# Mutating a two-helix minibinder against a DUF47 family protein

The target is a DUF47 family protein from Euryarchaeota, possibly a single domain of it.

Target sequence: MRCTICMVTASAVLEFLGKLVPGYDYRSKMSRLNTDRSVREKLVRELRKSATNLKEVSDLAYRDGRREVVDHIKDVLKGIDLFTVEIEGAPFGQSPLLKTDNVSDDDIDHMIEFDRQLALSLEIITKTSELVYEHVLKGETSDIVMQVRKVKKELDLMKNTFSDRLDYFMKR

The site is a helical surface running from the acidic D106, D109 and E113, past R116 and the greasy F16, L120 and I124, to the charged K150, K153 and E154. Our binder has 67 residues in two helices.

Starting binder: IPVEDMTPEDIDEELDRLRRKLKRLLKRRRRVKRAMREQGSSPELERQLAEVKAQIDEVFAQLFALV

Computed backbone of the complex, before any changes:
């Protein structure tokens, strides 16, 4: 690739977002709509994968009589279900910001910053849920409640960021 | 301290610290952009904007390195 170092520097932003969405681009009008759709679809898909891992942990914890672990996981699973429904039901394609021929650099910066924050929370949720699952499979069950609480905290941050992002996209 | 030598608690504390720093940098970027709208762009304001954007990118790189 030409300018591999330039791609890594500008791509530090794009690489994190490219893990979220291949072809991430808010500059062109057509790409803006596709990017927003893909971000939302990626969030839902990855949250559902994490929910599958956590549901298996909950089943194993239930068999072991670990009521506290089961209760904390149920809270997270309910939060994931509600949030994924919220994402899928959120207004799409009607944003003045996505429809304009003239998007400012400031608007692009805000859109990218929301998505970087969502990507960070998603990565933490995904990795933490995988860690919990792997530890339970190996019989290493210390700190599960703490790790599940970490997922809940990140889920709540992600919900707030998505709400702020939707408000920003819908202004005007 | 190198990331491989950090305890889980150290990582969580550093994550919180970097997120607070990010919040401050995002506020600074908004203030610089507001100054550019009110005063007009200048070489000094453009330099300040470039600096804060680079700092934001570095903080995100540090955050993703922890996770």

All structures here are predictions, and effects on binding are computed from their interfaces, not measured. Each step mutates the parent sequence, meaning the best design so far.

## Step 1: K33M, K53T, D57S and A61S

Binder K33, K53 and D57 form salt bridges with target D106, D109 and R116, respectively, while A61 has no stable partner. What happens with uncharged replacements?

Result: The modelled interface deteriorates sharply. M33 rests against target D106 and H110, S57 only grazes R116, and T53 and S61 make no lasting contact. Losing three salt bridges together is the likely cost.

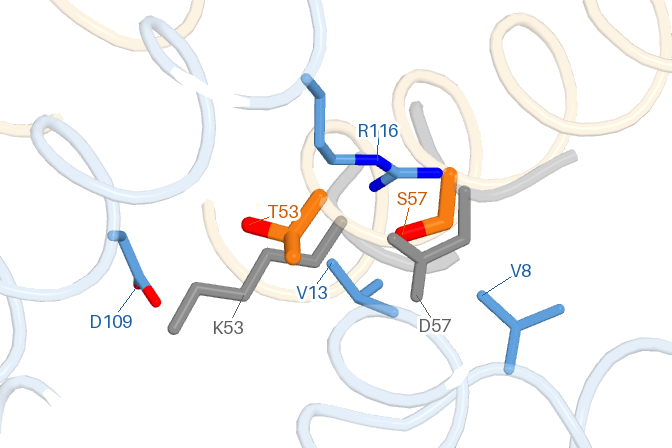
D57S and K53T near target D109 and R116, with old side chains gray, new ones orange and target residues blue. The close-ups each come from a single predicted structure, whose polar contacts are dashed; the text follows the consensus of the predictions, so the two can differ.

## Step 2: V67E

The binder's last residue, V67, nestles against target L120, E123 and I124. How does glutamate fare here?

Result: V67E is predicted to impair binding severely, and the binder cannot be placed reliably. A negative charge probably suits neither the two hydrophobic neighbors nor the acidic E123.

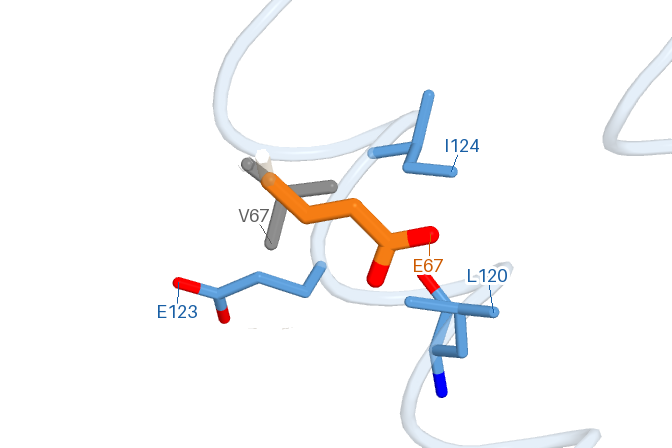
V67E overlaid on the parent's pose, with target L120, E123 and I124.

## Step 3: K33Y

K33, on helix 1, leans on target D106 and pairs with its charge. What does tyrosine do instead?

Result: The modelled interface improves, and K33Y enters the parent sequence. Y33 lies across target D105, D106 and D109 and hydrogen-bonds to D109. Binder R37 takes over the bridge to D106, and R29 gains contact with D109, although V67 slips off target L120. A broad ring with a polar tip seems to suit this acidic patch.

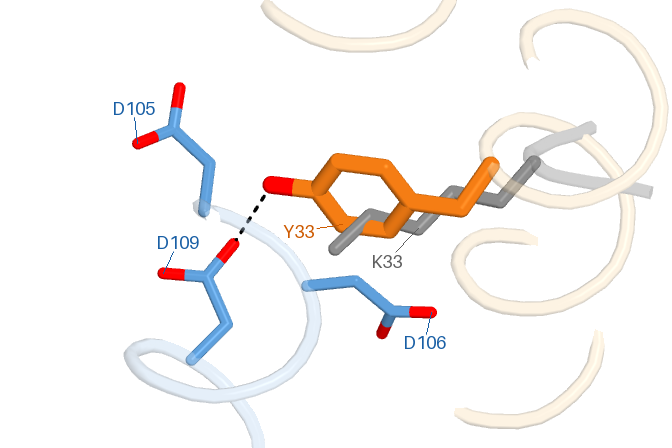
K33Y with target D105, D106 and D109.

## Step 4: P8F

P8, early in helix 1, has no regular contact with the target. Does an aromatic ring change anything?

Result: Predicted binding is essentially unchanged, so the parent stays. F8 reaches target Q147 and K150, but this peripheral contact apparently adds little.

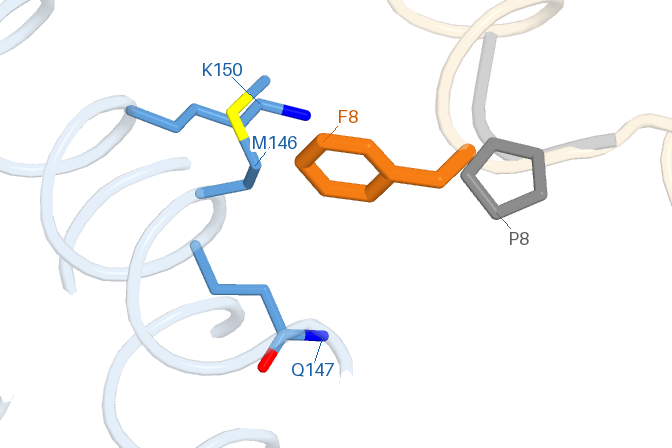
P8F beside target M146, Q147 and K150.

## Step 5: L26A, R29H, K53Y and V67S

Binder L26 and R29 meet target E113, R29 and K53 engage D109, and V67 touches E123 and I124. What comes of changing all four?

Result: The modelled interface deteriorates badly, leaving no trustworthy pose. Removing two positive charges from the acidic patch while shrinking two hydrophobic side chains may explain it.

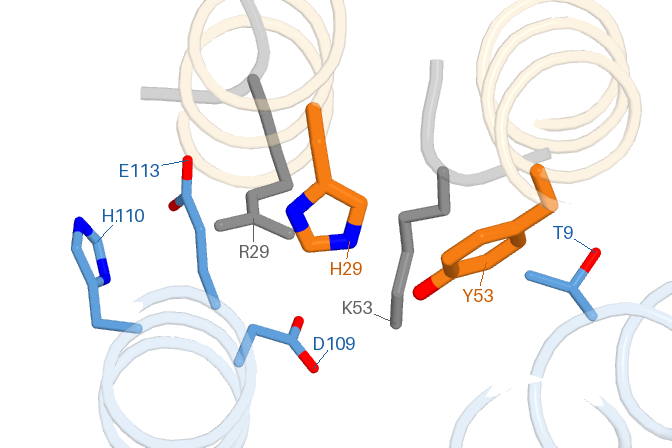
R29H and K53Y near target D109, H110 and E113.

## Step 6: R19K, K53Y, D57V and A61L

Binder R19 hydrogen-bonds to target S121 and pairs with E154. K53 and D57 bridge to target D109 and R116, and A61 is free. How does a more hydrophobic set compare?

Result: These mutations are predicted to impair binding greatly, and the binder's placement becomes uncertain. As in step 1, both helix 2 salt bridges are removed, a plausible shared cause.

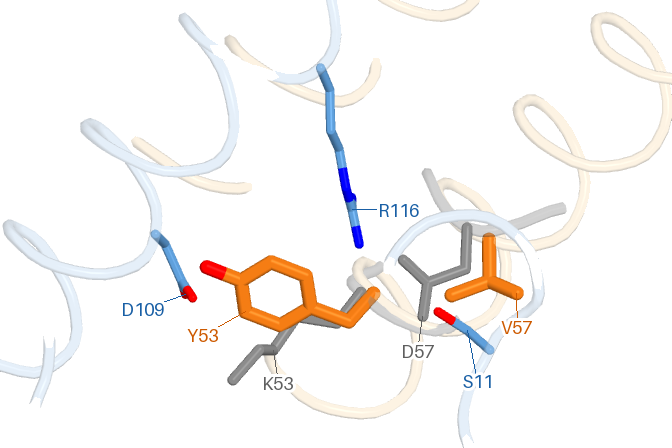
K53Y and D57V overlaid on the parent's pose, with target S11, D109 and R116.

## Step 7: L26V, R29T, D57Y and L63M

Binder L26 and R29 contact target E113, D57 pairs with R116, and L63 sits against L120. What do these four swaps bring?

Result: The modelled interface deteriorates. V26 and M63 keep their partners, but T29 merely brushes target D109 and Y57 meets A10. Binder R30 gains a hydrogen bond to target H110, while R19 loses its bond to S121. The salt bridges missing at 29 and 57 are likely contributors.

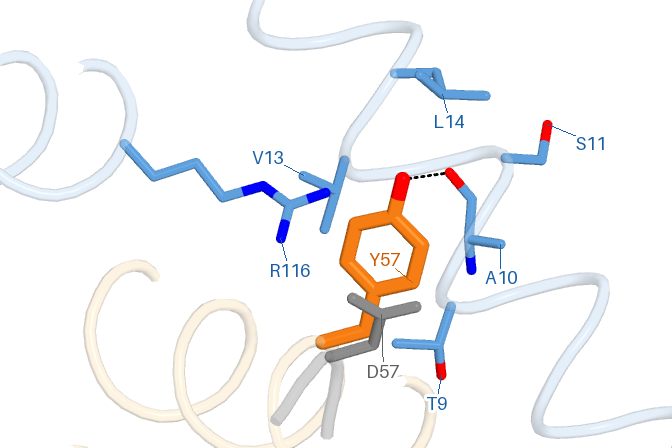
D57Y with target T9, A10, V13 and R116.

## Step 8: D12A, Y33L, F60M and L63A

Binder D12 pairs with target K150, Y33 covers the acidic patch, F60 lies against R116, and L63 against L120. What is the effect of smaller side chains?

Result: Predicted binding is heavily impaired, with no dependable pose. Contact area probably shrinks along the whole interface, though no single mutation can be blamed.

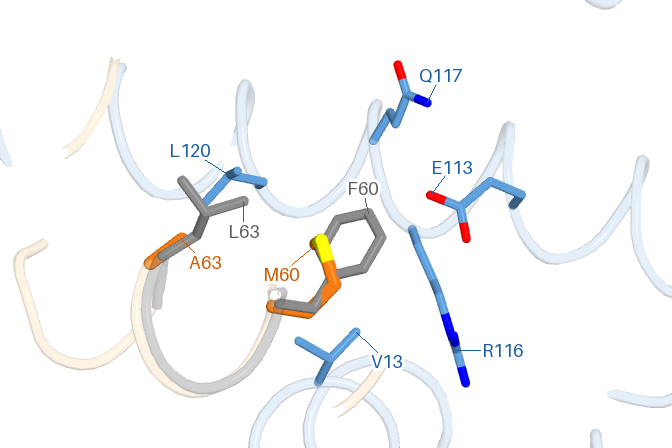
F60M and L63A near target E113, R116, Q117 and L120.

## Step 9: I56Y

I56, on helix 2, only skims target E113 and R116. What happens when tyrosine extends its reach?

Result: I56Y is predicted to impair binding. Y56 touches target V13 and hydrogen-bonds to E113 and R116, but three binder contacts vanish: R19 with target S121, R29 with E113, and F64 with A119. The ring may win local contacts by nudging its neighbors out of place.

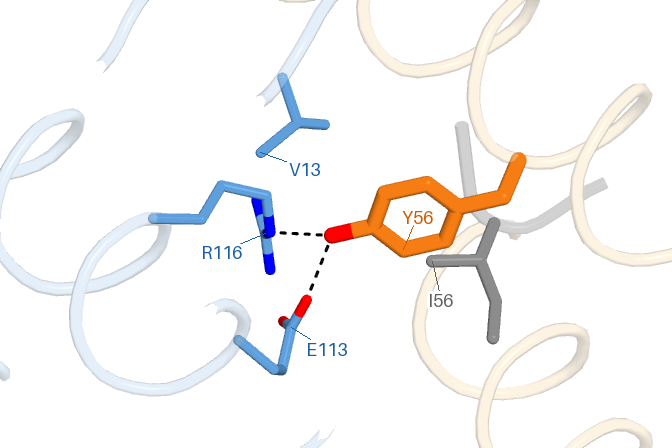
I56Y with target V13, E113 and R116.

## Step 10: R30E

Binder R30 has no consistent partner on the target. Does reversing its charge matter?

Result: The modelled interface holds about level, and the parent is kept. E30 finds no partner either, and binder R29 loses its bridge to target E113 at no evident cost.

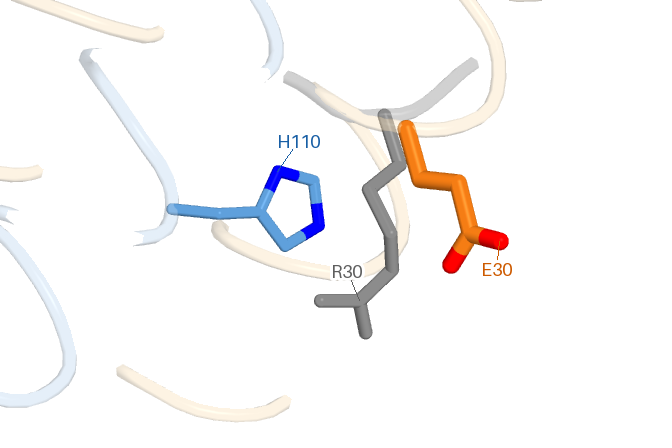
R30E near target H110.

## Step 11: P8F, R30D, F60W and F64L

Binder P8 and R30 are unengaged, F60 touches target R116, and F64 touches F16, A119 and L120. How do these mutations work together?

Result: The combination is predicted to improve binding, and all four join the parent sequence. W60 spreads over target E113, R116, Q117 and L120, hydrogen-bonding to E113, while L64 settles against V13 and F16. F8 meets target M146, Q147 and K150, and D30 hydrogen-bonds to H110 despite the like charge of D106 nearby.

Elsewhere, binder E9 reaches target M146, L15 reaches I124, and R29 moves its salt bridge from E113 to D109. Tryptophan's larger ring and hydrogen-bond donor offer an attractive explanation, but its effect is not isolated.

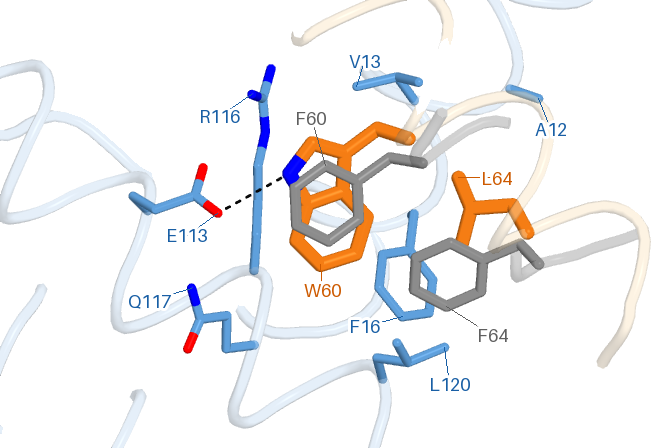
F60W and F64L with target V13, F16, E113, R116, Q117 and L120.

## Step 12: R19A, L26F, L63N and V67S

Binder R19 engages target S121 and E154, L26 touches E113, and L63 and V67 both contact L120. What follows from replacing them?

Result: The modelled interface deteriorates steeply, and the binder adopts a different pose. F26 lands on target V85 and E86, A19 and N63 graze V85 and K78, and S67 has no partner. Losing the arginine and two hydrophobic contacts probably undermines the original site.

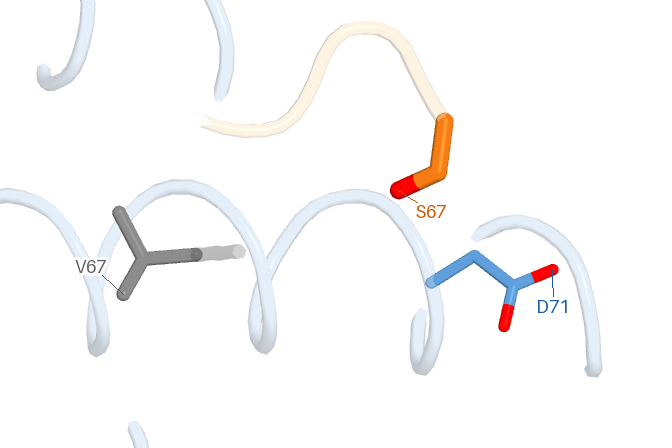
V67S near target D71, with the parent binder overlaid on the variant's pose.

## Step 13: F8E

Binder F8 rests on target M146, Q147 and K150. How does a charge compare with the ring?

Result: Predicted binding hardly moves, and F8 stays. E8 forms a salt bridge with target K150, while binder E9 loses M146. This edge of the interface seems to accept either chemistry.

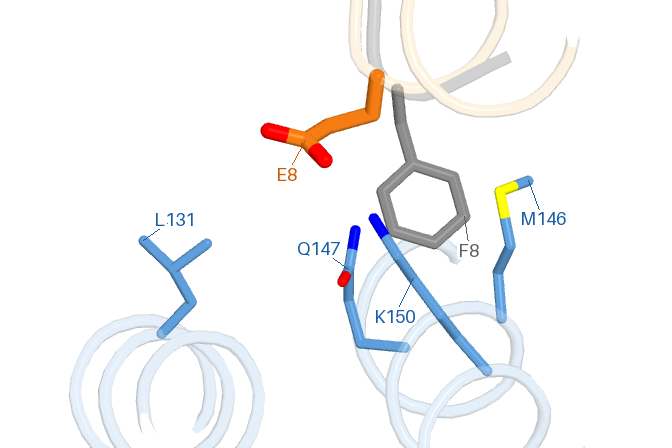
F8E with target M146, Q147 and K150.

## Step 14: I11L, L26F, D57E and L63F

Binder I11 has no stable target contact, while L26, D57 and L63 meet target E113, R116 and L120, respectively. What if each keeps its chemical character but changes shape?

Result: The set is predicted to impair binding. Those three pairings survive and L11 stays unengaged, but the longer E57 also approaches the negative target E113. Binder R19 gains target L157, whereas L15 loses I124, R29 its bridge to D109, and W60 its packing against E113. Added bulk and charge repulsion may both disturb the fit.

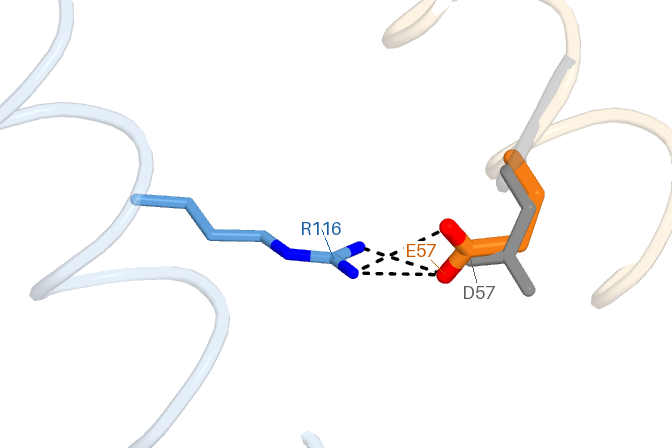
D57E with target R116.

## Step 15: L15G, R19V, D30T and R37E

Binder L15 touches target I124, R19 engages S121 and E154, D30 bonds to H110, and R37 pairs with D106. How does helix 1 respond to these changes?

Result: The modelled interface deteriorates drastically, and no pose is credible. Plausible causes include a helix-loosening glycine, the loss of R19, and a negative E37 facing target D106.

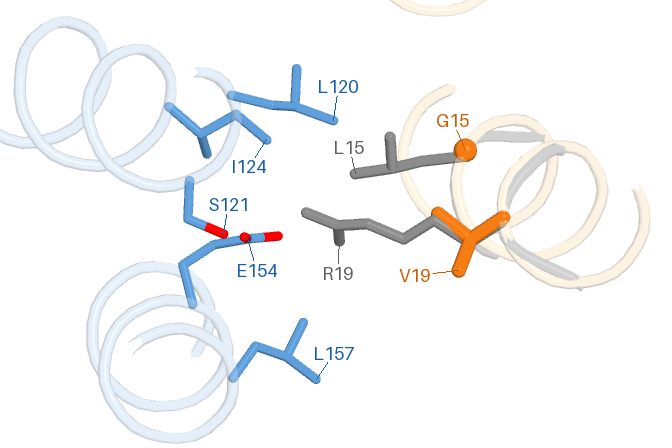
R19V and L15G overlaid on the parent's pose, with target S121, I124 and E154.

## Step 16: F8P

Binder F8 still contacts target M146, Q147 and K150. What does restoring the original proline do?

Result: The modelled interface scores about the same, so the parent stands. P8 has no lasting contact, and binder L15 loses target I124. This suggests that the gain in step 11 comes mainly from the other three mutations.

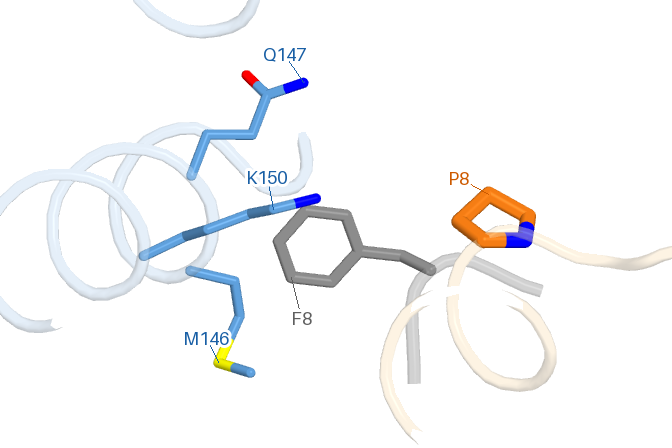
F8P near target M146, Q147 and K150.

## What this target wants from a binder

The best design, from step 11, carries P8F, R30D, K33Y, F60W and F64L. Its interface is modelled with confidence, and its predicted binding is far better than that of the starting binder.

Final binder: IPVEDMTFEDIDEELDRLRRKLKRLLKRRDRVYRAMREQGSSPELERQLAEVKAQIDEVWAQLLALV

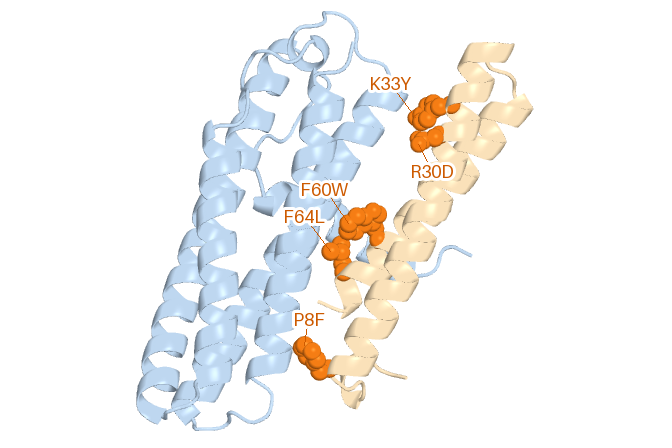
The final complex, with the target pale blue, the binder pale orange and side chains that differ from the start as orange spheres.

At the target's acidic patch, the predictions favor tyrosine at binder position 33, the only gain traced to a single mutation, surrounded by positive R29, R37 and K53. In the middle they favor D57 opposite target R116, with W60 and L64 beside it and hydrophobic L63 and V67 against target L120. Further along, binder R19 engages target S121 and E154, while D12 and D16 pair with K153. Apart from positions 33 and 67, this picture rests on contacts and grouped mutations.

Binder position 8 accepts proline, phenylalanine or glutamate, and position 30 tolerates either charge. The predictions argue against glutamate at 67, tyrosine at 56, and stripping away several salt bridges or hydrophobic contacts at once. They favor a new contact most when the surrounding fit can accommodate it.